# A nanobody against a Virgibacillus ComGF family protein

The nanobody covered three neighbouring parts of its target, a ComGF family competence protein from an unclassified Virgibacillus: a strand bearing both charged and aliphatic side chains, a nearby loop, and the C-terminal tail. All structures and effects below came from computational prediction and may not match real binding.

Target sequence: MLKSISNQSDIHELSIQQFFQHLRNEVMQATDIRIVANKLLLESNGATVSFELYQELIRRQVNGLGHEIYVRGVKDFSLAPLSYGFQIIITSTEGDTFEKDIILYE

Starting nanobody: QVQLQESGGGSVQAGGSLKLSCAASGRTFGDYSMGWFRQAPGQDREFVATISKEGLAHYADSVKGRFTISRDNAKNTGYLQMNSLKPEDTAVYYCAAFTAILTRNPESVDYWGQGTQVTVSS

Modelled complex:
């Protein structure tokens, strides 16, 4: 029982860490970066890419269209500008918190 | 509404230095990122440097290591220190205010200053 629960938590953590790595890669290629109401907006190749919390999912859209799911079981998706980039905090529906600073310092 | 006024432009020999200032009027200056763009005759307005309200700075490749952007939110003023100036830096320099963390696109700018001429002679 407990080991099974821990294994699902480990898989969820891996999914979130993969999302952080993917997000970092997209952010590094963007020409504009903006945070509006805890939605991340990136300008890339003439299109607006967004990441947002939607019905316990972190989803990616392009120009406000699409439903590309990156993380499931999300209670909160928080973004905060910093002097060297911005911070992401994800709270899972199980109550676990995952934090990542995206470094944009030159 | 934010109004921006540049100062510090002028003529200088290649290798020289200039410091531009951008005074903002309005109590919301601290709510904006700011930046500098420039336009040479016959060219599009191009990104030079931006600094977020939190202090995150970015630079065009052509000015990295030579220019430094900074801001003093208490004085509602931004600055561009330009060192090792080259003739190709000759342009009208525009102060910009915008809401993104960073932008390289003039279309993302919410407010522009009137511009200040910088001329670098060889």
């Amino acid at each position: 029982m407990l080991k099974s629960i821990s294994n699902q938590s480990d898989i969820h953590e891996l999914s979130i860490q993969q999302f952080f790595q993917h997000l970092r890669n997209e952010v590094m290629q963007a020409t504009d970066i903006r945070i509006v109401a805890n939605k991340l907006l990136l300008e890339s190749n003439g299109a607006t890419v967004s990441f947002e919390l939607y019905q316990e999912l972190i989803r990616r859209q392009v120009n406000g269209l699409g439903h590309e799911i990156y993380v499931r079981g999300v209670k909160d998706f928080s973004l905060a500008p910093l002097s060297y980039g911005f911070q992401i905090i994800i709270t899972s529906t199980e109550g676990d918190t995952f934090e990542k600073d995206i470094i944009l310092y030159e | 509404q934010v109004q921006l006024q540049e100062s510090g432009g002028g003529s200088v020999q290649a290798g020289g230095s200039l410091k531009l200032s951008c005074a903002a009027s309005g109590r919301t200056f601290g709510d904006y990122s700011m930046g500098w763009f420039r336009q040479a005759p016959g060219q599009d307005r191009e990104f030079v440097a931006t600094i977020s309200k939190e202090g995150l700075a970015h630079y065009a490749d052509s000015v990295k290591g030579r220019f430094t952007i900074s801001r003093d939110n208490a004085k509602n003023t931004g600055y561009l220190q330009m060192n090792s100036l080259k003739p190709e830096d000759t342009a009208v320099y525009y102060c910009a205010a915008f809401t993104a963390i960073l932008t390289r696109n003039p279309e993302s700018v919410d407010y522009w200053g009137q511009g200040t001429q910088v001329t670098v002679s060889s």

Residues were numbered sequentially along each chain, with no antibody numbering scheme. All mutations were in the binder. Each mutant was built on and compared with the running best, initially the starting nanobody, and only mutations noted as kept were carried forward.

## p.Gly55Gln + p.Ile101Arg + p.Thr103Asn

In CDR2, Gly55 grazed target Ser83. In CDR3, Ile101 paired backbones with target Ile33 and lay against Ile33 and Ile35, while Thr103 hydrogen-bonded to target Asp32. Predicted target binding was greatly diminished, and no reliable pose emerged. A charged arginine among hydrophobic side chains was a plausible cause, though it was not tested alone.

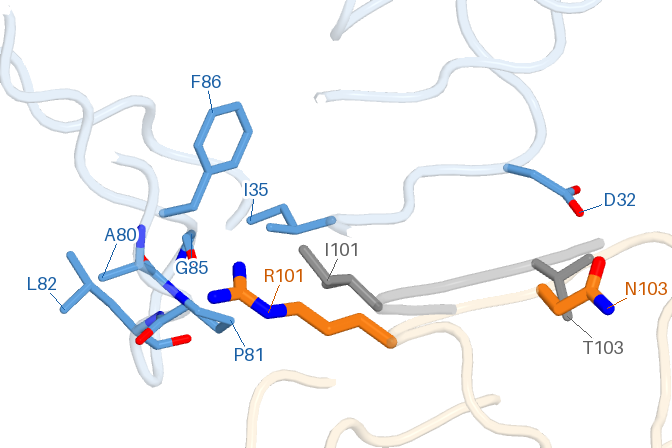
p.Ile101Arg and p.Thr103Asn overlaid on the earlier pose near target Asp32, Ile35 and Phe86, with old side chains gray, new ones orange and target residues blue. Throughout, dashed lines are the polar contacts of just the one model drawn; the text goes by what most predictions agree on, which may be fewer bonds.

## p.Leu56Phe

Leu56 in CDR2 rested against target Ser83, Tyr84 and Leu104. Engineered into the running best, the mutation loosened predicted binding. Phenylalanine kept Ser83 but traded the other partners for target Tyr105. Contacts shifted elsewhere too, with binder Glu54 leaving target Pro81 and binder Ile101 reaching target Phe86, so the larger ring may have disturbed how the binder sat.

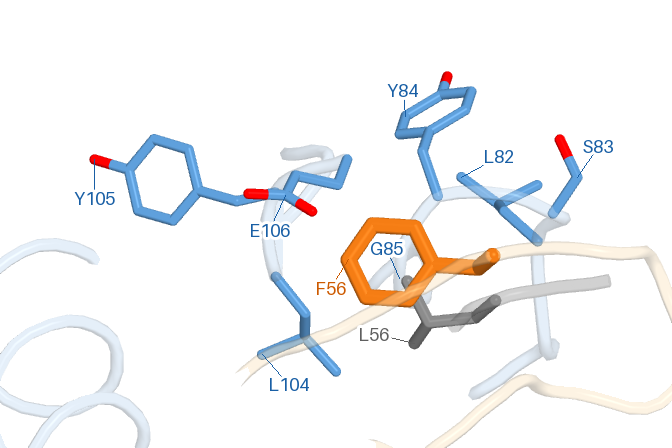
p.Leu56Phe beside target Ser83, Tyr84, Leu104 and Tyr105.

## p.Tyr59Val + p.Ala100Arg + p.Arg104Tyr

The backbone of Tyr59 in CDR2 hydrogen-bonded to target Glu106. In CDR3, Ala100 touched target Arg34, and Arg104 paired backbones with target Thr31. The computed verdict was strongly destabilizing for binding, with no dependable placement. Arg100 could have brought bulk and like charge against Arg34, but the effects could not be separated.

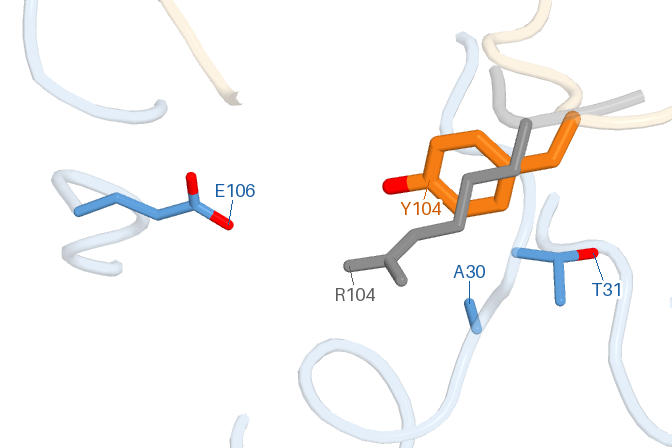
p.Arg104Tyr overlaid on the earlier pose near target Ala30, Thr31 and Glu106.

## p.Tyr59His + p.Ala100Asp + p.Ser108Asp

Tyr59 held target Glu106 through its backbone, Ala100 met target Arg34, and Ser108 in CDR3 hydrogen-bonded to target Asp32. This mutant was predicted to bind far worse and found no convincing pose. Asp108 may have repelled Asp32, and any attraction between Asp100 and Arg34 was apparently not enough.

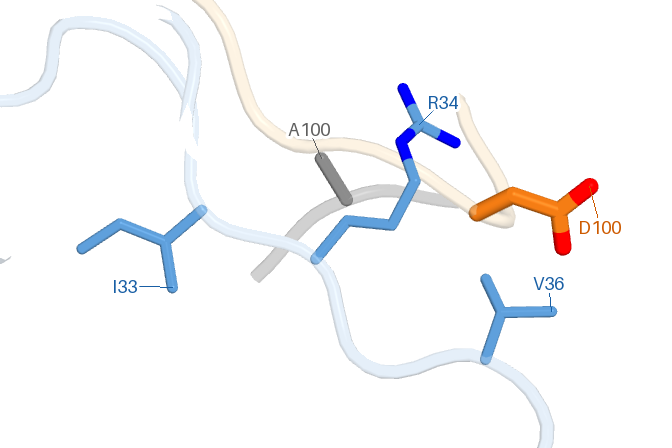
p.Ala100Asp overlaid on the earlier pose near target Ile33, Arg34 and Val36.

## p.Thr99Asp + p.Leu102Ile + p.Thr103Ile

In CDR3, Thr99 hydrogen-bonded to target Arg34 and Thr103 to target Asp32, while Leu102 met target Ile33 through both backbone and side chain. Predicted binding was enhanced, and all three mutations were kept.

Asp99 bonded to Arg34 through its own backbone, Ile102 retained the backbone pairing and touched target Leu104, and Ile103 lay against Asp32. Binder Ile101 reached target Phe86, and binder Arg104 added hydrogen bonds to target Thr31 and Asp32. Branched side chains favor an extended backbone and may have helped CDR3 lie along the strand, but no single mutation could be credited.

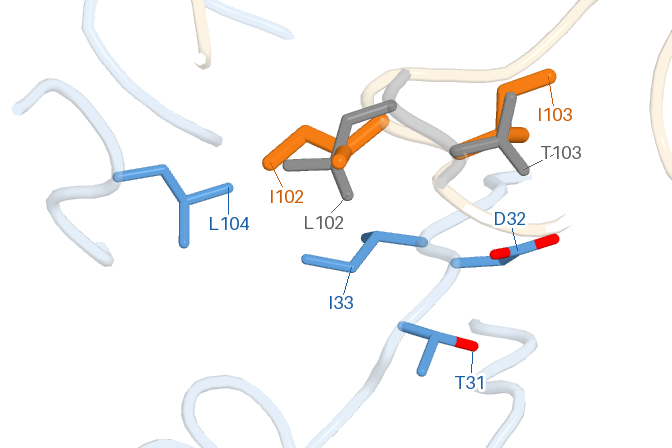
p.Leu102Ile and p.Thr103Ile beside target Thr31, Asp32, Ile33 and Leu104.

## p.Leu56Ile + p.Tyr59Phe + p.Asp99Lys

Leu56 lay against target Ser83, Tyr84 and Leu104, while the backbones of Tyr59 and Asp99 bonded to target Glu106 and Arg34, respectively. Together, the mutations sharply loosened predicted binding and left the pose uncertain. The charge reversal near Arg34 was one suspect, although the conservative CDR2 changes could not be cleared.

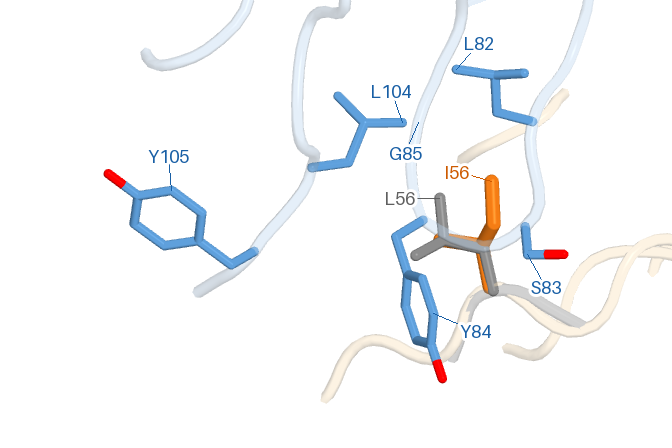
p.Leu56Ile beside target Ser83, Tyr84 and Leu104.

## p.Ser108Val

Ser108 hydrogen-bonded to target Asp32. The change was computed to be strongly destabilizing for binding, and no trustworthy pose remained. Valine lacks the hydroxyl but is also bulkier, and it may have crowded this polar spot or strained the loop.

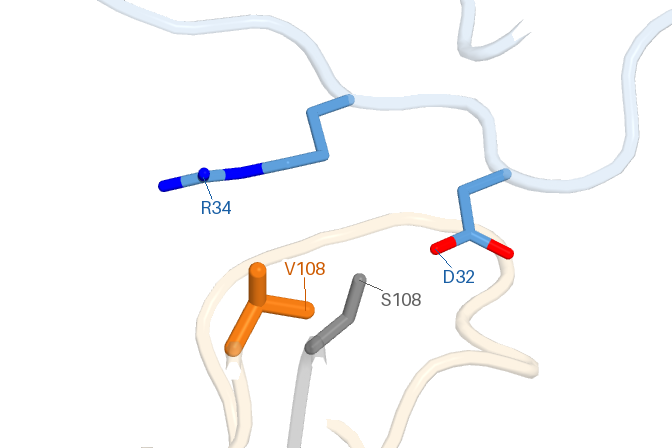
p.Ser108Val beside target Asp32 and Arg34.

## p.Ala100Gly

Ala100 sat against target Arg34. The mutant was predicted to bind better and became the running best. Gly100 only brushed target Ile33 and Arg34, but binder Ile103 now reached Arg34 and binder Lys64 regained a salt bridge to target Glu106. Binder Arg104 lost its backbone pairing with target Thr31. Removing the methyl group probably gave CDR3 room or flexibility to settle.

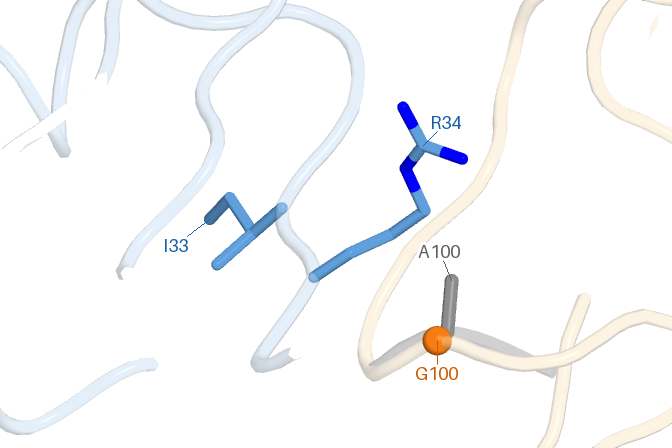
p.Ala100Gly beside target Ile33 and Arg34.

## p.Glu54Lys + p.Leu56Phe + p.Arg104Leu

Glu54 in CDR2 lay along target Pro81, Leu82 and Ser83, and Leu56 touched target Tyr84, Leu104 and Tyr105. Binder Arg104 hydrogen-bonded to target Ala30, Thr31 and Asp32. Modelled binding was greatly diminished, without a credible pose. Phe56 had already been unfavorable alone, and leucine could not reproduce arginine's side-chain hydrogen bonds, so both may have contributed.

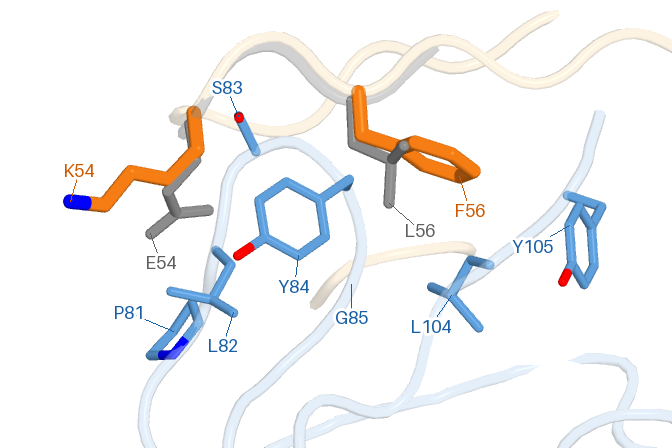
p.Leu56Phe and p.Glu54Lys beside target Pro81, Leu82, Ser83 and Tyr84.

## p.His58Asn + p.Asp99Asn + p.Ile103Val

His58 in CDR2 hydrogen-bonded to the backbone of target Leu104 and touched Glu106. Asp99 now only skimmed target Arg34, and Ile103 lay across target Asp32 and Arg34. The mutations preserved predicted binding, so the running best stood. Asn58 made no lasting contact, while Asn99 and Val103 kept their predecessors' partners. Neither the His58 contacts nor the charge at 99 seemed essential, though opposing effects could have cancelled.

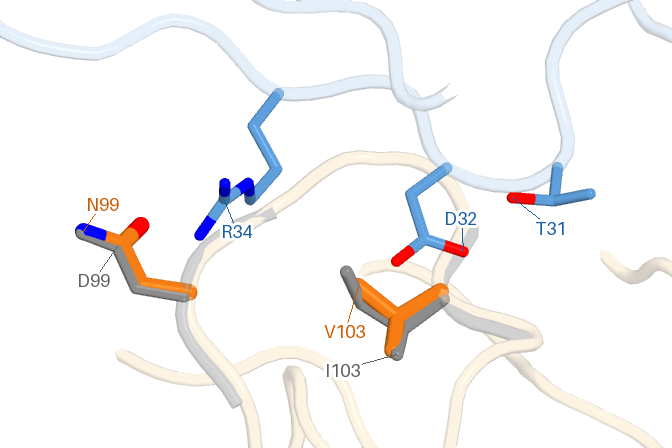
p.Ile103Val and p.Asp99Asn with target Thr31, Asp32 and Arg34.

## p.Ile101Leu

Ile101 paired backbones with target Ile33 and nestled among Ile33, Ile35 and Phe86. The computed verdict was neutral for binding. Leucine kept the pairing and exchanged Ile35 for target Pro81, suggesting that this hydrophobic patch accepted either shape.

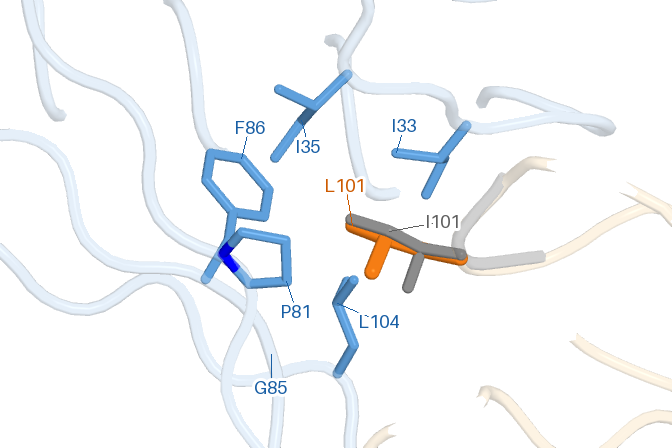
p.Ile101Leu among target Ile33, Ile35, Pro81 and Phe86.

## p.Asp99Glu

Asp99 made only glancing contact with target Arg34. The mutant was predicted to bind worse. Glutamate had the same charge and the same faint contact, so the contacts did not explain the loss.

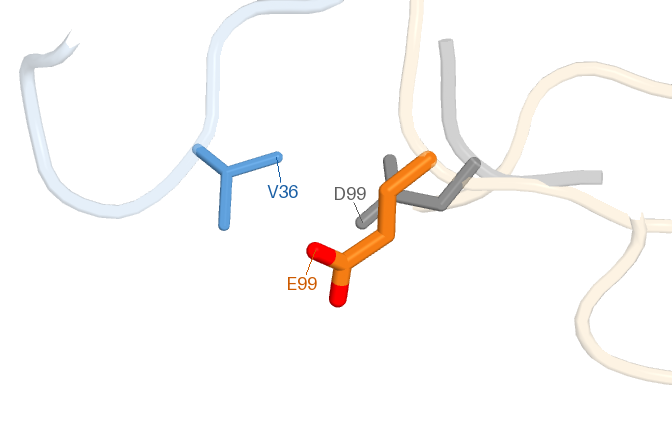
p.Asp99Glu with target Val36.

## p.Gly100Leu

Gly100 lightly touched target Ile33 and Arg34. Predicted binding was severely diminished, and the binder could not be placed reliably. Since even alanine had fared worse than glycine, this position probably had little room for a side chain or needed glycine's backbone freedom.

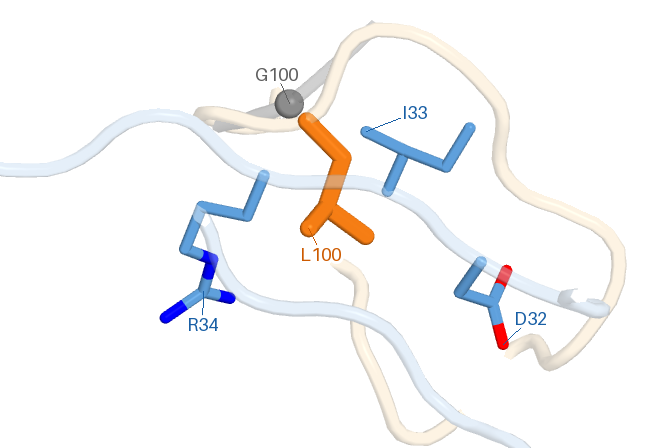
p.Gly100Leu beside target Asp32, Ile33 and Arg34.

## p.Tyr59Gln + p.Ile101Leu + p.Asn105Val

The backbones of Tyr59 and of Asn105 in CDR3 bonded to target Glu106 and Asp32, respectively, and Ile101 occupied the patch around target Ile33. The combination greatly loosened predicted binding. Gln59 lost steady contact, Val105 only grazed target Thr31 and Asp32, and Leu101 stayed in the patch. Because Leu101 had been neutral alone, the lost hydrogen bonds at 59 and 105 were likelier causes.

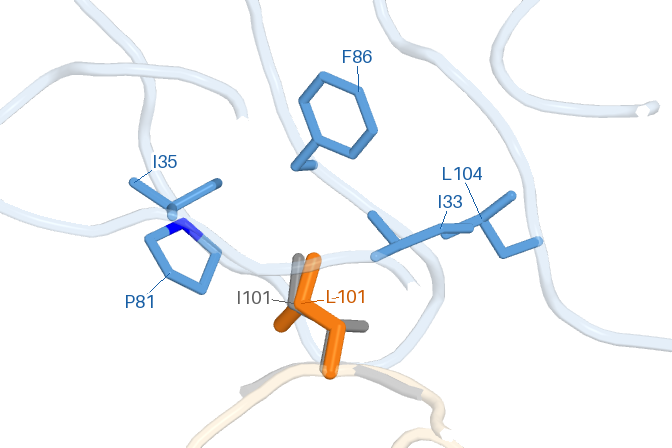
p.Ile101Leu among target Ile33, Ile35, Pro81 and Phe86.

## p.Ser108Gly

Ser108 still hydrogen-bonded to target Asp32. The change was computed to be stabilizing for binding and was kept. Gly108 gave up that bond and merely brushed target Arg34, while binder Ile102 lost contact with target Leu104. New contacts did not account for the gain. Taken with the valine result, it suggested that small size or flexibility mattered more here than the hydroxyl.

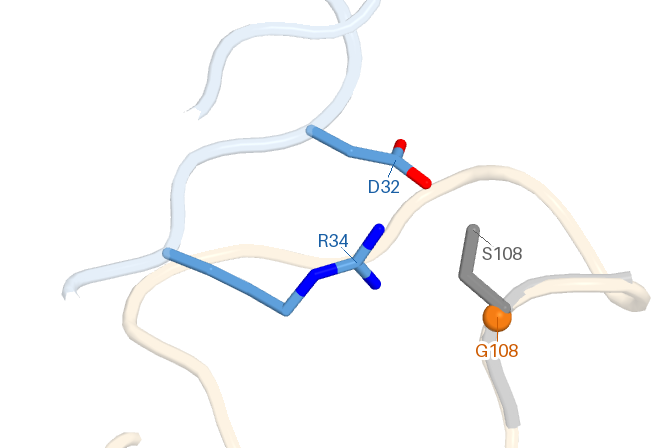
p.Ser108Gly beside target Asp32 and Arg34.

## p.Ile101Leu

With Gly108 in place, Ile101 still paired with target Ile33 and touched Ile35 and Phe86. The leucine mutant was predicted to bind about the same, and isoleucine stayed. Leucine retained these partners and added target Pro81, again suggesting that either aliphatic residue filled the site adequately.

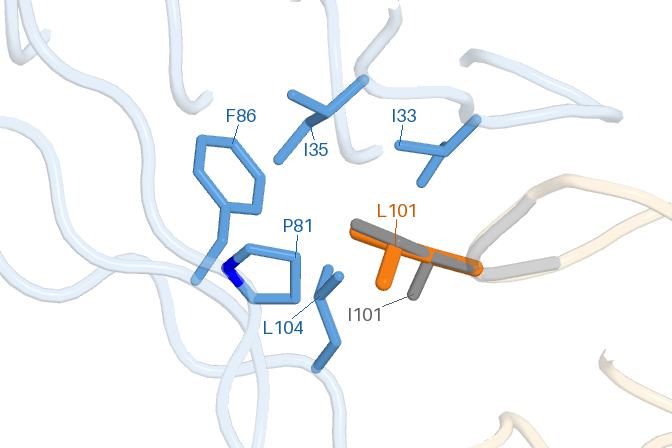
p.Ile101Leu with target Ile33, Ile35, Pro81, Phe86 and Leu104.

## p.Leu56Phe + p.Tyr59Asp + p.Asn105Arg

Leu56 touched target Tyr84 and Leu104, Tyr59 bonded to target Glu106, and Asn105 hydrogen-bonded to target Thr31 and Asp32. Modelled binding was greatly diminished.

Phe56 added target Ser83 and Tyr105, and Arg105 formed salt bridges with target Asp32 and Glu43 but lost Thr31. Asp59 hardly reached Glu106, perhaps through charge repulsion, and binder His58 let go of target Leu104. The new contacts apparently did not offset a poorer fit at the tail.

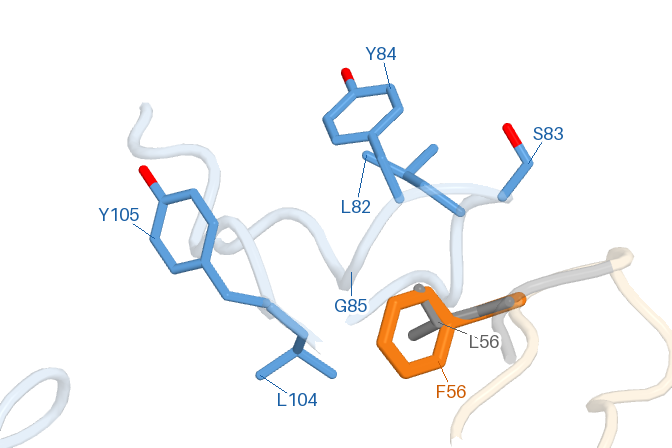
p.Leu56Phe beside target Ser83, Tyr84, Leu104 and Tyr105.

## p.Ile102Arg + p.Ile103Val + p.Gly108Arg

Ile102 paired backbones with target Ile33, Ile103 lay across target Asp32 and Arg34, and Gly108 skimmed Arg34. Engineered into the running best, the mutations sharply loosened predicted binding.

Arg102 kept the pairing and bonded to the backbone of target Ala30, while Val103 lost Asp32. Arg108 formed a salt bridge with target Glu43 and a hydrogen bond to Thr48, but sat close to the like-charged Arg34. That repulsion, or bulk at 108, may have outweighed the gains, although neither was isolated.

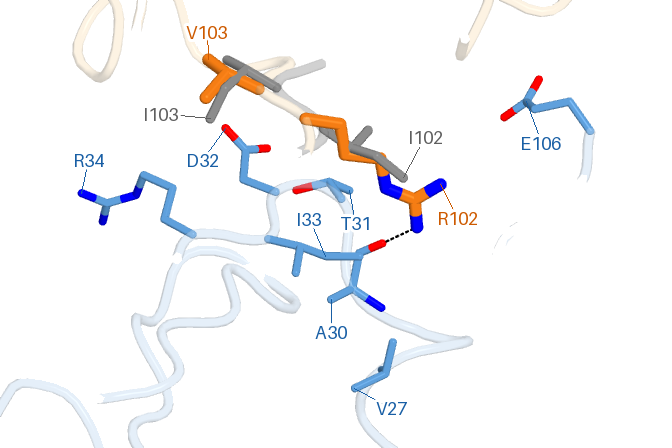
p.Ile102Arg and p.Ile103Val beside target Ala30, Asp32, Ile33 and Arg34.

## p.Asp99Thr

Asp99 was only in marginal contact with target Arg34, and this mutation restored the starting residue. The computed verdict was strongly destabilizing for binding. Thr99 made no persistent contact, a difference too small to explain the loss. With glutamate also worse and asparagine tolerated in combination, the remodelled loop may have depended on a short, aspartate-like shape.

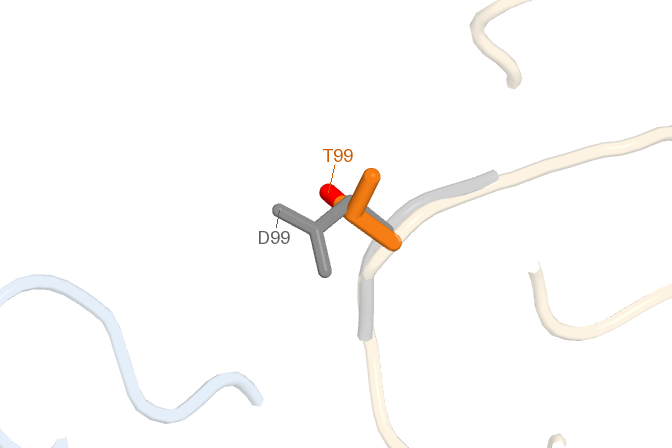
p.Asp99Thr, with no target residue close enough to be drawn.

## The final design

The overall best carried p.Thr99Asp + p.Ala100Gly + p.Leu102Ile + p.Thr103Ile + p.Ser108Gly, all in CDR3. It was predicted to bind far better than the starting nanobody, with a confidently modelled interface.

Final nanobody: QVQLQESGGGSVQAGGSLKLSCAASGRTFGDYSMGWFRQAPGQDREFVATISKEGLAHYADSVKGRFTISRDNAKNTGYLQMNSLKPEDTAVYYCAAFDGIIIRNPEGVDYWGQGTQVTVSS

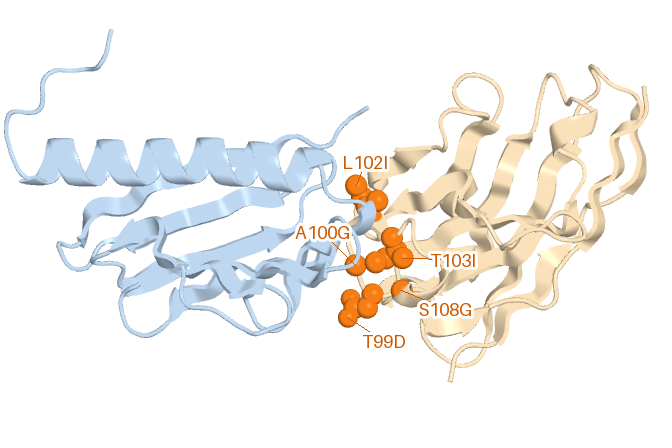
The final complex, with the target pale blue, the binder pale orange and side chains that differ from the start as orange spheres.

## What the predictions favored for this target

The predictions favored a CDR3 running along target Ala30 to Ile35, with binder positions 101 and 102 paired to the backbone of Ile33. Position 101 suited isoleucine or leucine against target Ile33, Ile35 and Phe86. Isoleucine at 102 and 103 belonged to an improving combination, and binder Arg104 and Asn105 supplied hydrogen bonds around target Thr31 and Asp32. Positions with little direct contact mattered too: glycine was preferred at 100 and 108, and aspartate, or possibly asparagine, at 99.

At the target's loop and tail, the favored design kept binder Glu54 against Pro81 and Leu82, Leu56 against Tyr84 and Leu104, and Tyr59 and Lys64 at Glu106. Binder His58 also touched the tail but appeared replaceable. Every mutant that replaced Tyr59 fared far worse, though always alongside other mutations.

The predictions argued against bulk at 100 or 108, phenylalanine at 56, and glutamate or threonine at 99 in the remodelled loop. Less directly, they disfavored charge in the hydrophobic patch and added positive charge near target Arg34. Extra salt bridges did not rescue the mutants that gained them, whereas removing a side chain at 100 or 108 improved predicted binding.